The target is gamma-glutamylcyclotransferase from a Pseudobdellovibrionaceae bacterium.

Target sequence: MKNYIIGYGSLINTESQNITGQTLSSQPVFLQGYSRSWSVIYDDLQFCALGVYQNKSSQINVVLFEVENMQVFDQREHGYTRVELDRNLLTVWNQNEKIPATGKIWIYLPYEEKFGKPSEKHFIWQSYIDVILMGCLSVDDKFAQEFMKTTTGYRPEFLKEDRRDSAYLKALKTYNPETVDQILAGARQD

Starting antibody Fv, numbered sequentially along each chain: VH: EVQLLESGGGVVQPGGSLRLSCAASGFSLSTLANNWVRQAPGRGLEWVSAISNSGDKTYYADSVKGRFTISRDNSKNTLYLQMNSLRAEDTAVYYCAKDDVVFFLSRAVSYIAYWGQGTLVTVSS VL: DIVMTQSPLSLPVTPGEPASISCRSSQSLLDSRGDILLDWYLQKPGQSPQLLIYLASIRDSGVPDRFSGSGSGTDFTLKISRVEAEDVGVYYCMQRVQTPYTFGQGTRLEIK

The two are predicted to dock like this:
């Protein structure tokens, strides 16, 4: 039986997926009924990450990827609630692809008590959003633009520069910080 | 390239003081935690001290607590170790080390990733 | 304090052969978030320590895939599938689940 995971943040990038565990296939899709925002906070690292929450009127672009071993992903993402999704919430990004007819589709949801926003105490780390946007760009330019359009709460004044000698960025085979900067400059919040 | 450069080591008598510096170039020390680790001649590694990314929390090995003080000057991008009441057993190469981070889903995990070249402290009468 | 015990302390190896280093902790290295806070370092002769493996099993960027880490709870292993001359040095495991952070005694790998 096959298992699929929804990547809505760093897991959009296939190289980031492979840090956690081996993945077998990956395709871009739309997910109905969820919103995405810069909304999950961690005090110890002064980190603000992406979260998703149910919102019946919203649609976000994500990645659906097949995994060989759910247990490895559960171990790494143990601080999240794993929820099975109805495949009817998914539609293809590429018209020549199809949503898998069988198998189980999973999403990891953050705990609600972790919700917050970017601030002087909780930064958006540059390397984190770089990996996400490079993952989006590997699909196509429109996917990266749709990510920015459908992700609320970006606060560029709380972007923390950490690009130099980031091991997280060094794992990328393709990295174009100028393209990422152009995408970020075109996005405005508030 | 990214560098951590320790300085301030030397020969000092028991009971004396030294201040070690670690100048960082190519990245900001305040993004993550910083550590001092030492290695006595011919011996293994011993963790000495850490300072959190915010600077609000400091930690020390029992062998140095009360004698050593870790600090960081973010405007100079420099980590310090003030060593007082030095003893012969404090003789070691002192390494500055900085954390890095990896991001899973929306969680971040840090680890000690970057090490300087070390500076030798010799405490002898 | 968490005591870290490495075995063997000296490891002579023929080039091209596998090597295995054991690290045992006096208590679990699993933190409250479920992460295994066990890292492996190599100190080559005359050099500073360098990171090989973090979180028990993840290779640092640029580390050859002949290095692998495994284990859970209190028992951990570093394996080198085919030892090369450049692998000579002292290998340390380290826990960072609680302060003071502690290292194993080191395993000196040498070419026979």
């Amino acid at each position: 039986m096959k298992n699929y995971i929804i990547g809505y943040g760093s897991l959009i990038n296939t190289e980031s997926q492979n840090i956690t565990g081996q993945t077998l296939s990956s395709q871009p899709v739309f997910l109905q009924g969820y919103s995405r925002s810069w909304s999950v906070i961690y005090d110890d690292l002064q980190f603000c990450a992406l979260g998703v929450y149910q919102n019946k009127s919203s649609q976000i672009n994500v990645v659906l990827f097949e995994v060989e071993n759910m247990q490895v992903f559960d171990q790494r993402e143990h601080g999240y609630t794993r929820v099975e999704l109805d495949r009817n919430l998914l539609t293809v990004w590429n018209q020549n692809e199809k949503i898998p007819a069988t198998g189980k589709i999973w999403i990891y949801l953050p705990y609600e008590e972790k919700f917050g926003k970017p601030s002087e105490k909780h930064f958006i780390w540059q390397s984190y959003i770089d990996v996400i946007l490079m993952g989006c760009l590997s699909v196509d330019d429109k996917f990266a633009q749709e990510f920015m359009k459908t992700t609320t709460g970006y606060r560029p004044e709380f972007l923390k520069e950490d690009r130099r000698d980031s091991a997280y960025l060094k794992a990328l085979k393709t990295y174009n910080p100028e393209t990422v900067d152009q995408i970020l400059a075109g996005a405005r919040q508030d | 390239e990214v560098q951590l450069l320790e300085s301030g080591g030397g020969v000092v008598q028991p009971g004396g003081s030294l201040r070690l510096s670690c100048a960082a170039s190519g990245f900001s020390l305040s993004t993550l935690a910083n550590n001092w680790v030492r290695q006595a001649p011919g011996r293994g590694l011993e963790w000495v001290s850490a300072i959190s990314n915010s600077g609000d929390k400091t930690y020390y090995a029992d062998s140095v607590k009360g004698r050593f003080t870790i600090s960081r000057d973010n405007s100079k991008n420099t980590l310090y170790l003030q060593m007082n009441s030095l003893r012969a057993e404090d003789t070691a190469v002192y390494y500055c080390a900085k954390d890095d981070v990896v991001f899973f889903l929306s969680r971040a995990v840090s680890y000690i990733a970057y090490w300087g070249q070390g500076t030798l402290v010799t405490v002898s009468s | 304090d968490i005591v870290m015990t490495q075995s063997p302390l000296s490891l002579p190896v023929t080039p091209g052969e596998p090597a295995s280093i054991s690290c045992r902790s006096s208590q679990s290295l699993l933190d409250s978030r479920g992460d295994i806070l066990l890292d492996w370092y190599l100190q080559k002769p005359g050099q500073s320590p360098q990171l090989l493996i973090y979180l028990a099993s993840i290779r640092d960027s640029g580390v050859p895939d002949r290095f692998s880490g495994s284990g859970s709870g209190t028992d951990f292993t570093l394996k080198i599938s085919r030892v090369e001359a450049e692998d000579v040095g002292v290998y340390y495991c380290m826990q960072r689940v609680q302060t003071p952070y502690t290292f194993g005694q080191g395993t000196r790998l040498e070419i026979k």

All structures and binding effects here are computed predictions, not measurements.

Does light-chain I58D strengthen binding to the target?

Prediction: No, binding gets weaker. Neither the starting design nor this CDR-L2 variant docks reliably, so contacts cannot explain why aspartate fares worse than isoleucine.

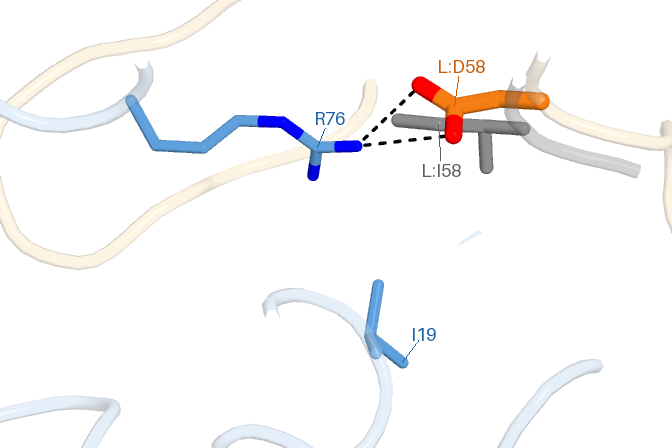
Light-chain I58D with target Ile19 and Arg76, showing the old side chain in gray, the new in orange and the target in blue. In every panel, a dashed line is a polar contact in that particular model; only those that persist from model to model count as bonds in the text.

Does heavy-chain N53L do anything to binding?

Prediction: Yes, it strengthens it. With leucine replacing polar asparagine in CDR-H2, the antibody takes a definite pose. Leu53 only grazes target Gln46 and Lys160, too little to explain the gain directly. This design becomes the parent.

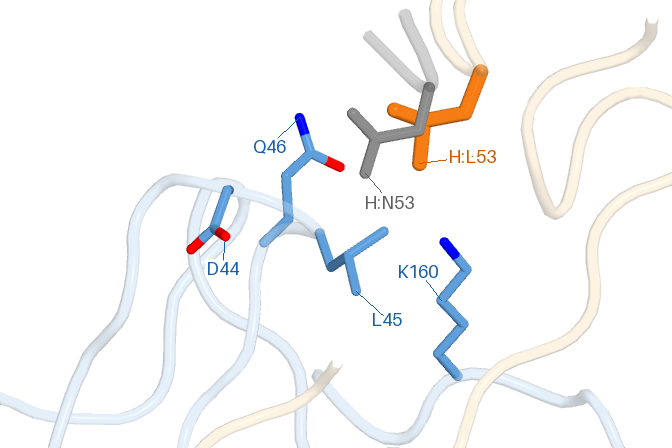
Heavy-chain N53L with target Asp44, Leu45, Gln46 and Lys160.

Is heavy-chain Y114P favourable or unfavourable for binding?

Prediction: Unfavourable. In CDR-H3, Tyr114 rests against target Asp165 and hydrogen-bonds to its backbone. Proline cannot donate that bond and constrains the loop, which may be why the pose becomes uncertain.

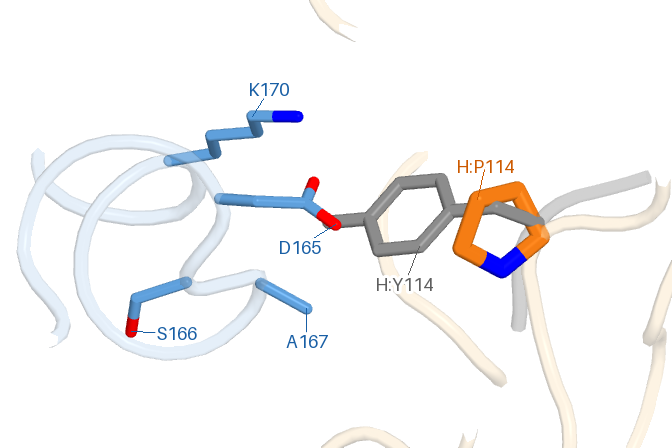
Heavy-chain Y114P with target Asp165, Ser166, Ala167 and Lys170.

Does heavy-chain F103N improve binding?

Prediction: No, binding gets much weaker. Phe103 of CDR-H3 nestles among target Phe47, Trp125, Tyr128 and Tyr168, and its backbone hydrogen-bonds to Tyr168. Small, polar asparagine is probably a poor match for these rings, and no reliable pose remains.

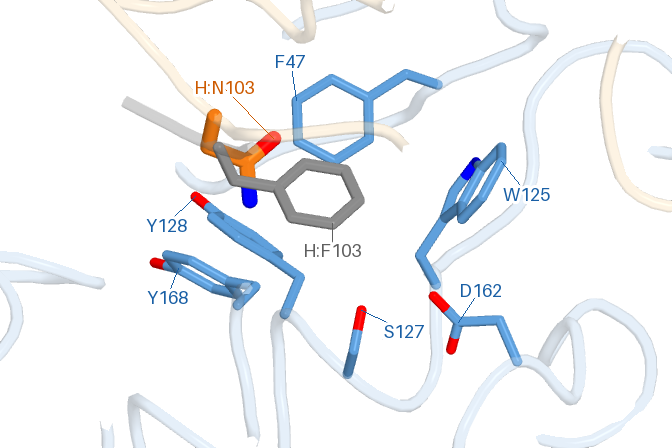
Heavy-chain F103N, overlaid on the parent's pose, with target Phe47, Trp125, Tyr128 and Tyr168.

Does heavy-chain F103L make any difference?

Prediction: Yes, it greatly weakens binding. Leucine keeps the position hydrophobic, yet the docking is again uncertain. The target's aromatic cluster seems to need the size or flat face of a ring.

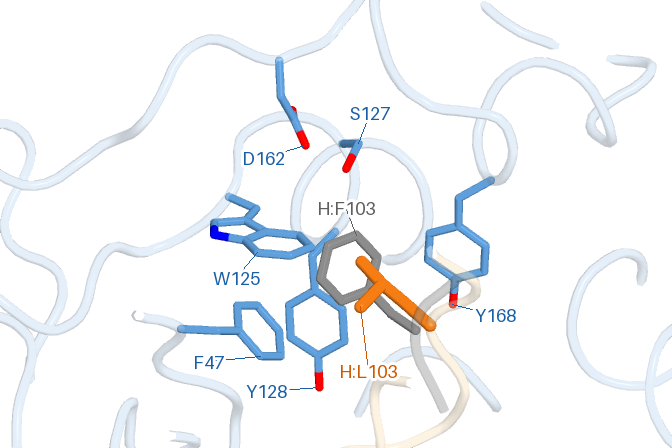
Heavy-chain F103L with target Phe47, Trp125, Tyr128 and Tyr168.

Is heavy-chain F27Y/F103I favourable or unfavourable?

Prediction: Strongly unfavourable. Phe27 in CDR-H1 only brushes target Arg164 and Asp165 in the parent, and the variant has no dependable pose. Losing the Phe103 ring is the likelier cause, given the previous two designs, but the substitutions are not separated.

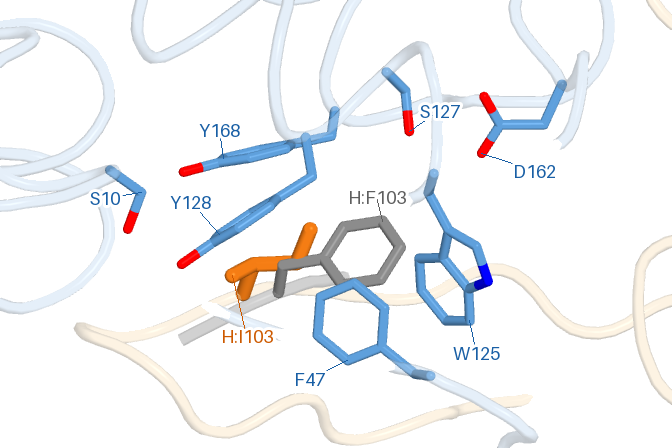
Heavy-chain F103I with target Phe47, Trp125, Tyr128 and Tyr168.

Does heavy-chain F104E/A108L strengthen binding?

Prediction: No, it becomes much weaker. In the parent's CDR-H3, Phe104 lies against target Arg76, and Ala108 against target Leu45 and Phe47. Glutamate might have paired with the arginine, but no clear pose emerges. The lost ring, the added bulk at 108, or both could be responsible.

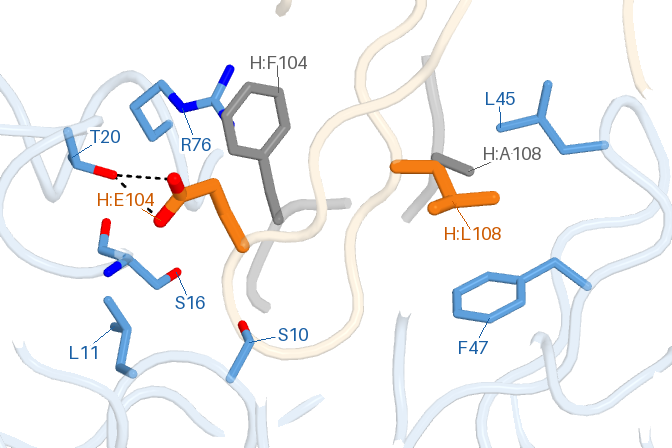
Heavy-chain F104E/A108L with target Leu45, Phe47 and Arg76.

Does heavy-chain T31M/L105V affect binding at all?

Prediction: Yes, it weakens it sharply. The backbone of Thr31 in CDR-H1 hydrogen-bonds to target Lys160. Leu105 in CDR-H3 contacts target Tyr8, Leu11, Glu77, Tyr80 and Tyr108, with backbone bonds to Glu77 and Tyr128. Valine branches near the backbone and may fit this pocket poorly, but the variant's uncertain pose leaves either substitution suspect.

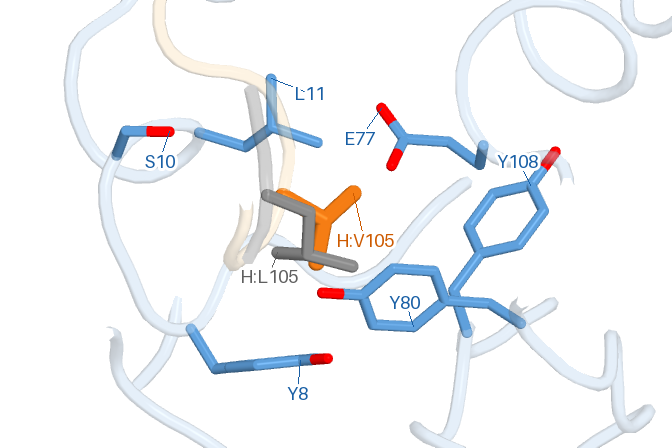
Heavy-chain L105V with target Tyr8, Leu11, Glu77, Tyr80 and Tyr108.

Is heavy-chain L32F/S110G good or bad for binding?

Prediction: Very bad. Leu32 in CDR-H1 leans on target Trp125, and Ser110 in CDR-H3 on target Leu45. Phenylalanine could crowd the first contact, while glycine could give up the second and loosen the loop. The variant does not dock convincingly.

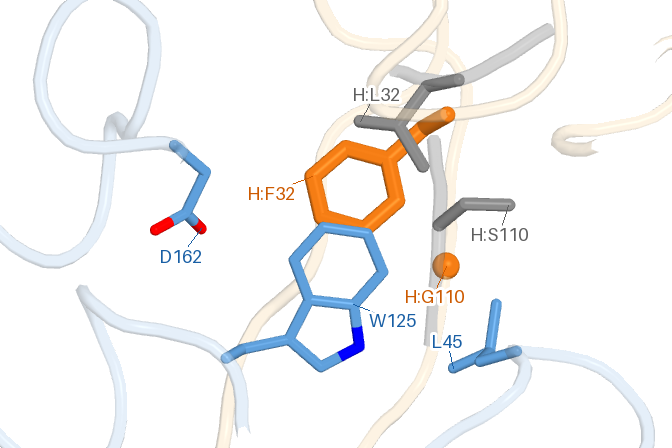
Heavy-chain L32F/S110G with target Leu45, Trp125 and Asp162.

Does heavy-chain D100S/light-chain G34P strengthen binding?

Prediction: Yes, it does. Heavy-chain Asp100 in CDR-H3 hydrogen-bonds to the backbone of target Ala167. Serine bonds to the backbones of both Ala167 and Asp165, and removes a negative charge near that acidic residue. In CDR-L1, Pro34 presses against target His78, which glycine only skimmed.

Heavy-chain Thr31 also gains a bond to target Asp165, although light-chain Arg33 loses its salt bridge to target Asp44. Either substitution could drive the improvement, and both pass into the new parent.

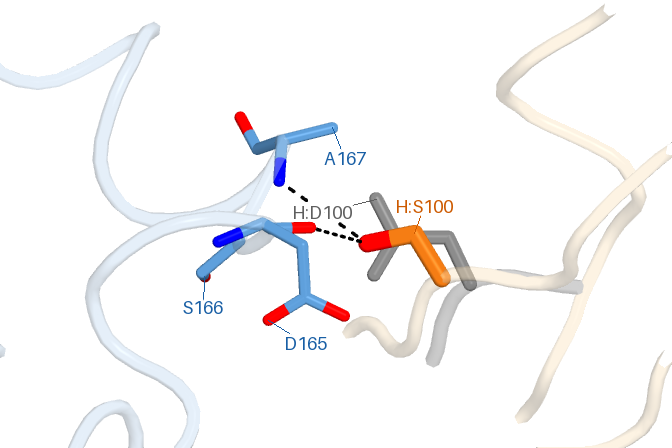
Heavy-chain D100S with target Asp165, Ser166 and Ala167.

Does heavy-chain A108I change binding?

Prediction: Yes, it weakens it greatly. Isoleucine keeps alanine's contacts with target Leu45 and Phe47 and also reaches Trp125. However, heavy-chain Leu53 loses the contact it has by now made with that tryptophan, and heavy-chain Phe103 loses its backbone bond to target Tyr168. The extra bulk appears to displace its neighbours.

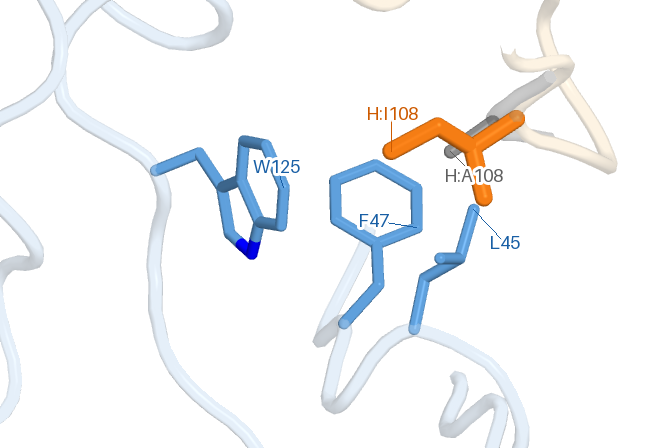
Heavy-chain A108I with target Leu45, Phe47 and Trp125.

Is heavy-chain L105D/light-chain P34G favourable or unfavourable?

Prediction: Favourable. Heavy-chain Asp105 gives up leucine's packing with target Tyr8, Leu11 and Tyr108, but lies against Gly9, Ser10 and Tyr80. It hydrogen-bonds to the target's Ser10 backbone and the Ser10 and Tyr128 hydroxyls, while its own backbone bonds to Glu77 and Tyr80. These partners plausibly offset the nearby negative charge of Glu77.

Restoring light-chain Gly34 reduces the contact with target His78. Light-chain Arg33 regains its salt bridge to target Asp44, and heavy-chain Arg107 gains a bond to the target's Gln75 backbone. The two substitutions share the credit and carry forward as the parent.

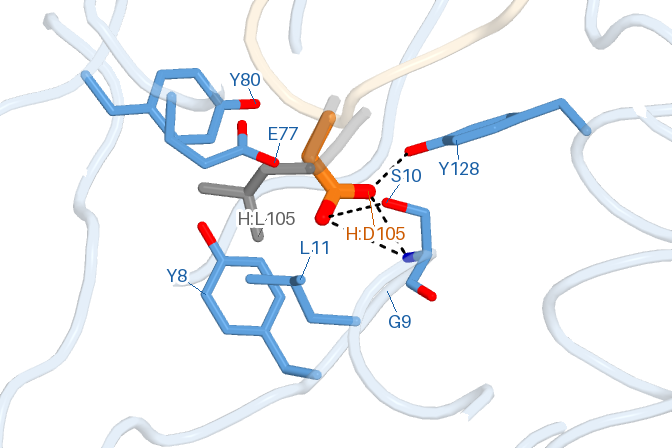
Heavy-chain L105D with target Gly9, Ser10, Glu77, Tyr80 and Tyr128.

Does heavy-chain S100D/light-chain R33Y improve binding?

Prediction: No, binding gets weaker. Light-chain Tyr33 meets target Tyr42 and Gly79 but cannot replace arginine's salt bridge to Asp44. Heavy-chain Asp100 drops serine's bond to the target's Asp165 backbone, and heavy-chain Thr31 and Lys98 also let go of Asp165. Both substitutions sacrifice polar contacts, so either may contribute.

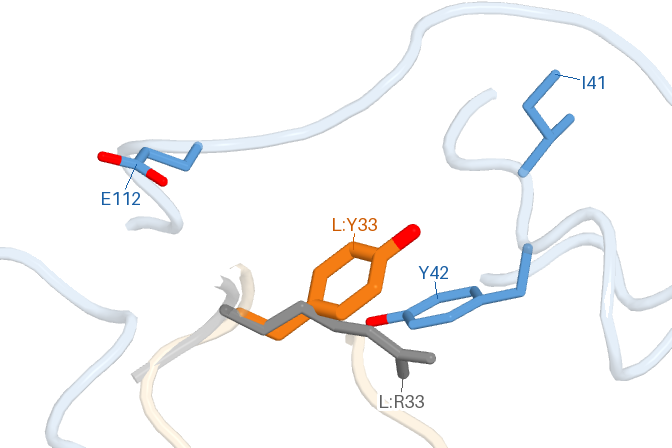
Light-chain R33Y, with the parent overlaid on the new pose, beside target Ile41, Tyr42 and Glu112.

Does heavy-chain S110T do anything to binding?

Prediction: Yes, it weakens it. Threonine touches target Leu45 just as serine does, so the local contact offers no explanation. The extra methyl may shift CDR-H3, since heavy-chain Asp105 trades its backbone bonds to target Glu77 and Tyr80 for new bonds at Gly9 and Ser10.

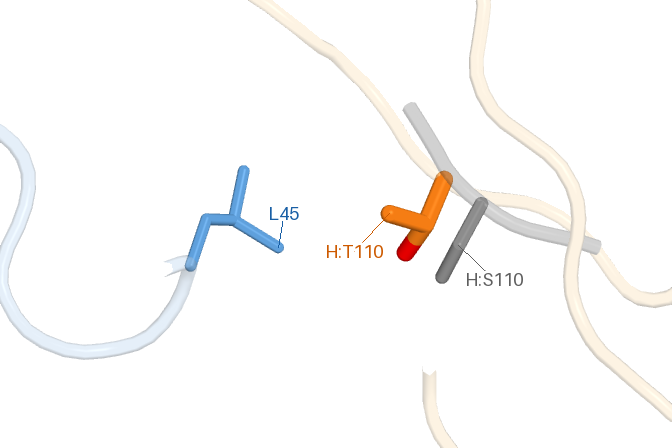
Heavy-chain S110T with target Leu45.

Is heavy-chain L53I favourable or unfavourable?

Prediction: Neither; it looks neutral. Leucine sits against target Trp125, whereas isoleucine sits against target Leu45. One hydrophobic contact seems about as useful as the other, and the parent keeps leucine.

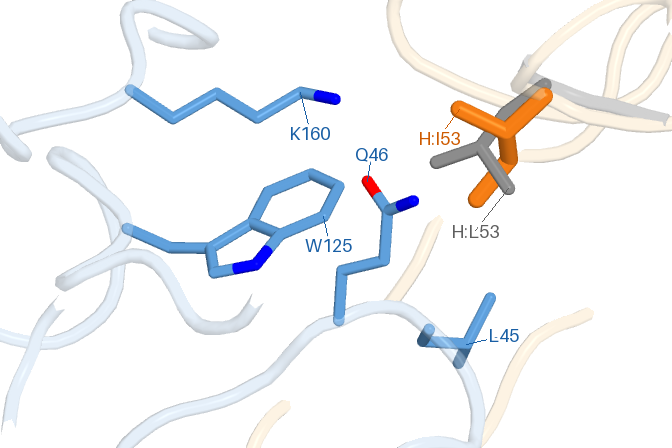
Heavy-chain L53I with target Leu45, Gln46, Trp125 and Lys160.

Does heavy-chain Y111R/Y114R strengthen binding?

Prediction: No, binding gets far weaker. In CDR-H3, Tyr111 covers target Ala167, while Tyr114 packs and hydrogen-bonds with target Asp165 and Lys170. Arg111 finds no lasting partner, Arg114 merely brushes Ala167, and heavy-chain Ser100 loses both its bonds to the target's backbone. Flexible, charged side chains probably cannot stand in for the rings, particularly near the target's positive Lys170.

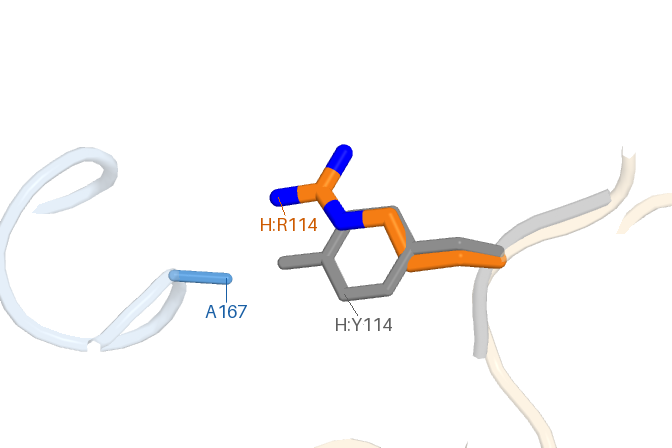
Heavy-chain Y114R, with the parent overlaid on the new pose, beside target Ala167.

Does heavy-chain A108I affect binding in the current parent, which carries Asp105?

Prediction: Yes, it weakens it. Isoleucine adds contacts with target Tyr42, Ala49 and Tyr128 to those with Leu45 and Phe47. Yet heavy-chain Lys98 loses its salt bridge to target Asp165, and heavy-chain Ser100 its bonds to the Asp165 and Ala167 backbones. Again, extra local packing seems to come at the expense of the wider fit.

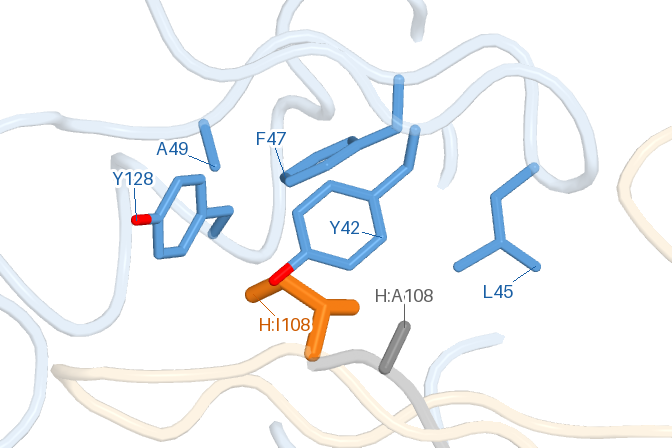
Heavy-chain A108I with target Tyr42, Leu45, Phe47, Ala49 and Tyr128.

The best design overall carries heavy-chain N53L/D100S/L105D, with the light chain back to its original sequence. It has a confidently modelled interface and is predicted to bind far better than the starting design.

Final sequence: VH: EVQLLESGGGVVQPGGSLRLSCAASGFSLSTLANNWVRQAPGRGLEWVSAISLSGDKTYYADSVKGRFTISRDNSKNTLYLQMNSLRAEDTAVYYCAKDSVVFFDSRAVSYIAYWGQGTLVTVSS VL: DIVMTQSPLSLPVTPGEPASISCRSSQSLLDSRGDILLDWYLQKPGQSPQLLIYLASIRDSGVPDRFSGSGSGTDFTLKISRVEAEDVGVYYCMQRVQTPYTFGQGTRLEIK

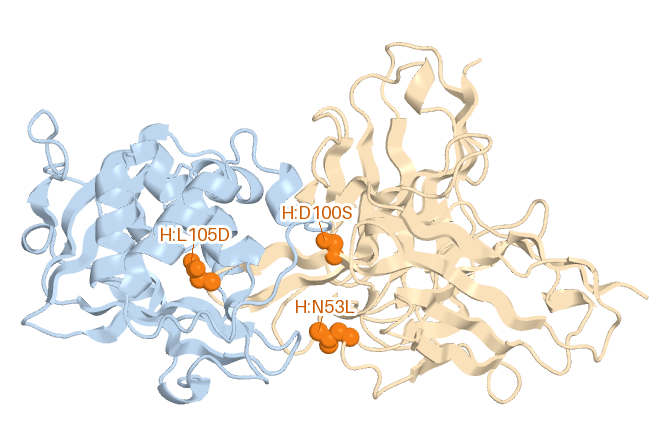
The final complex, with the target in pale blue, the antibody in pale orange and side chains that differ from the start as orange spheres.

For this target, the predictions favour an interface built on CDR-H3. Heavy-chain 103 needs its aromatic ring among target Phe47, Trp125, Tyr128 and Tyr168, and even leucine falls well short. The best design pairs heavy-chain Asp105 with the hydrogen-bond donors of target Ser10 and Tyr128, while heavy-chain Ser106 and Arg107 bond to the target's backbone between Gln75 and Gly79.

Along the target's Asp165 to Lys170 stretch, the models favour a small, neutral hydroxyl at heavy-chain 100 and tyrosines at 111 and 114, with heavy-chain Lys98 pairing with Asp165. Heavy-chain 53 takes either leucine or isoleucine, and light-chain Arg33 supplies a salt bridge to target Asp44. The preferences at heavy-chain 100, 105 and 111 and light-chain 33 are less certain, because they come only from paired substitutions.

The predictions argue against replacing the CDR-H3 aromatic rings, putting proline at heavy-chain 114, or enlarging heavy-chain Ala108 and Ser110 beside target Leu45. Small side chains there appear to let the rest of the loop keep its hydrogen bonds.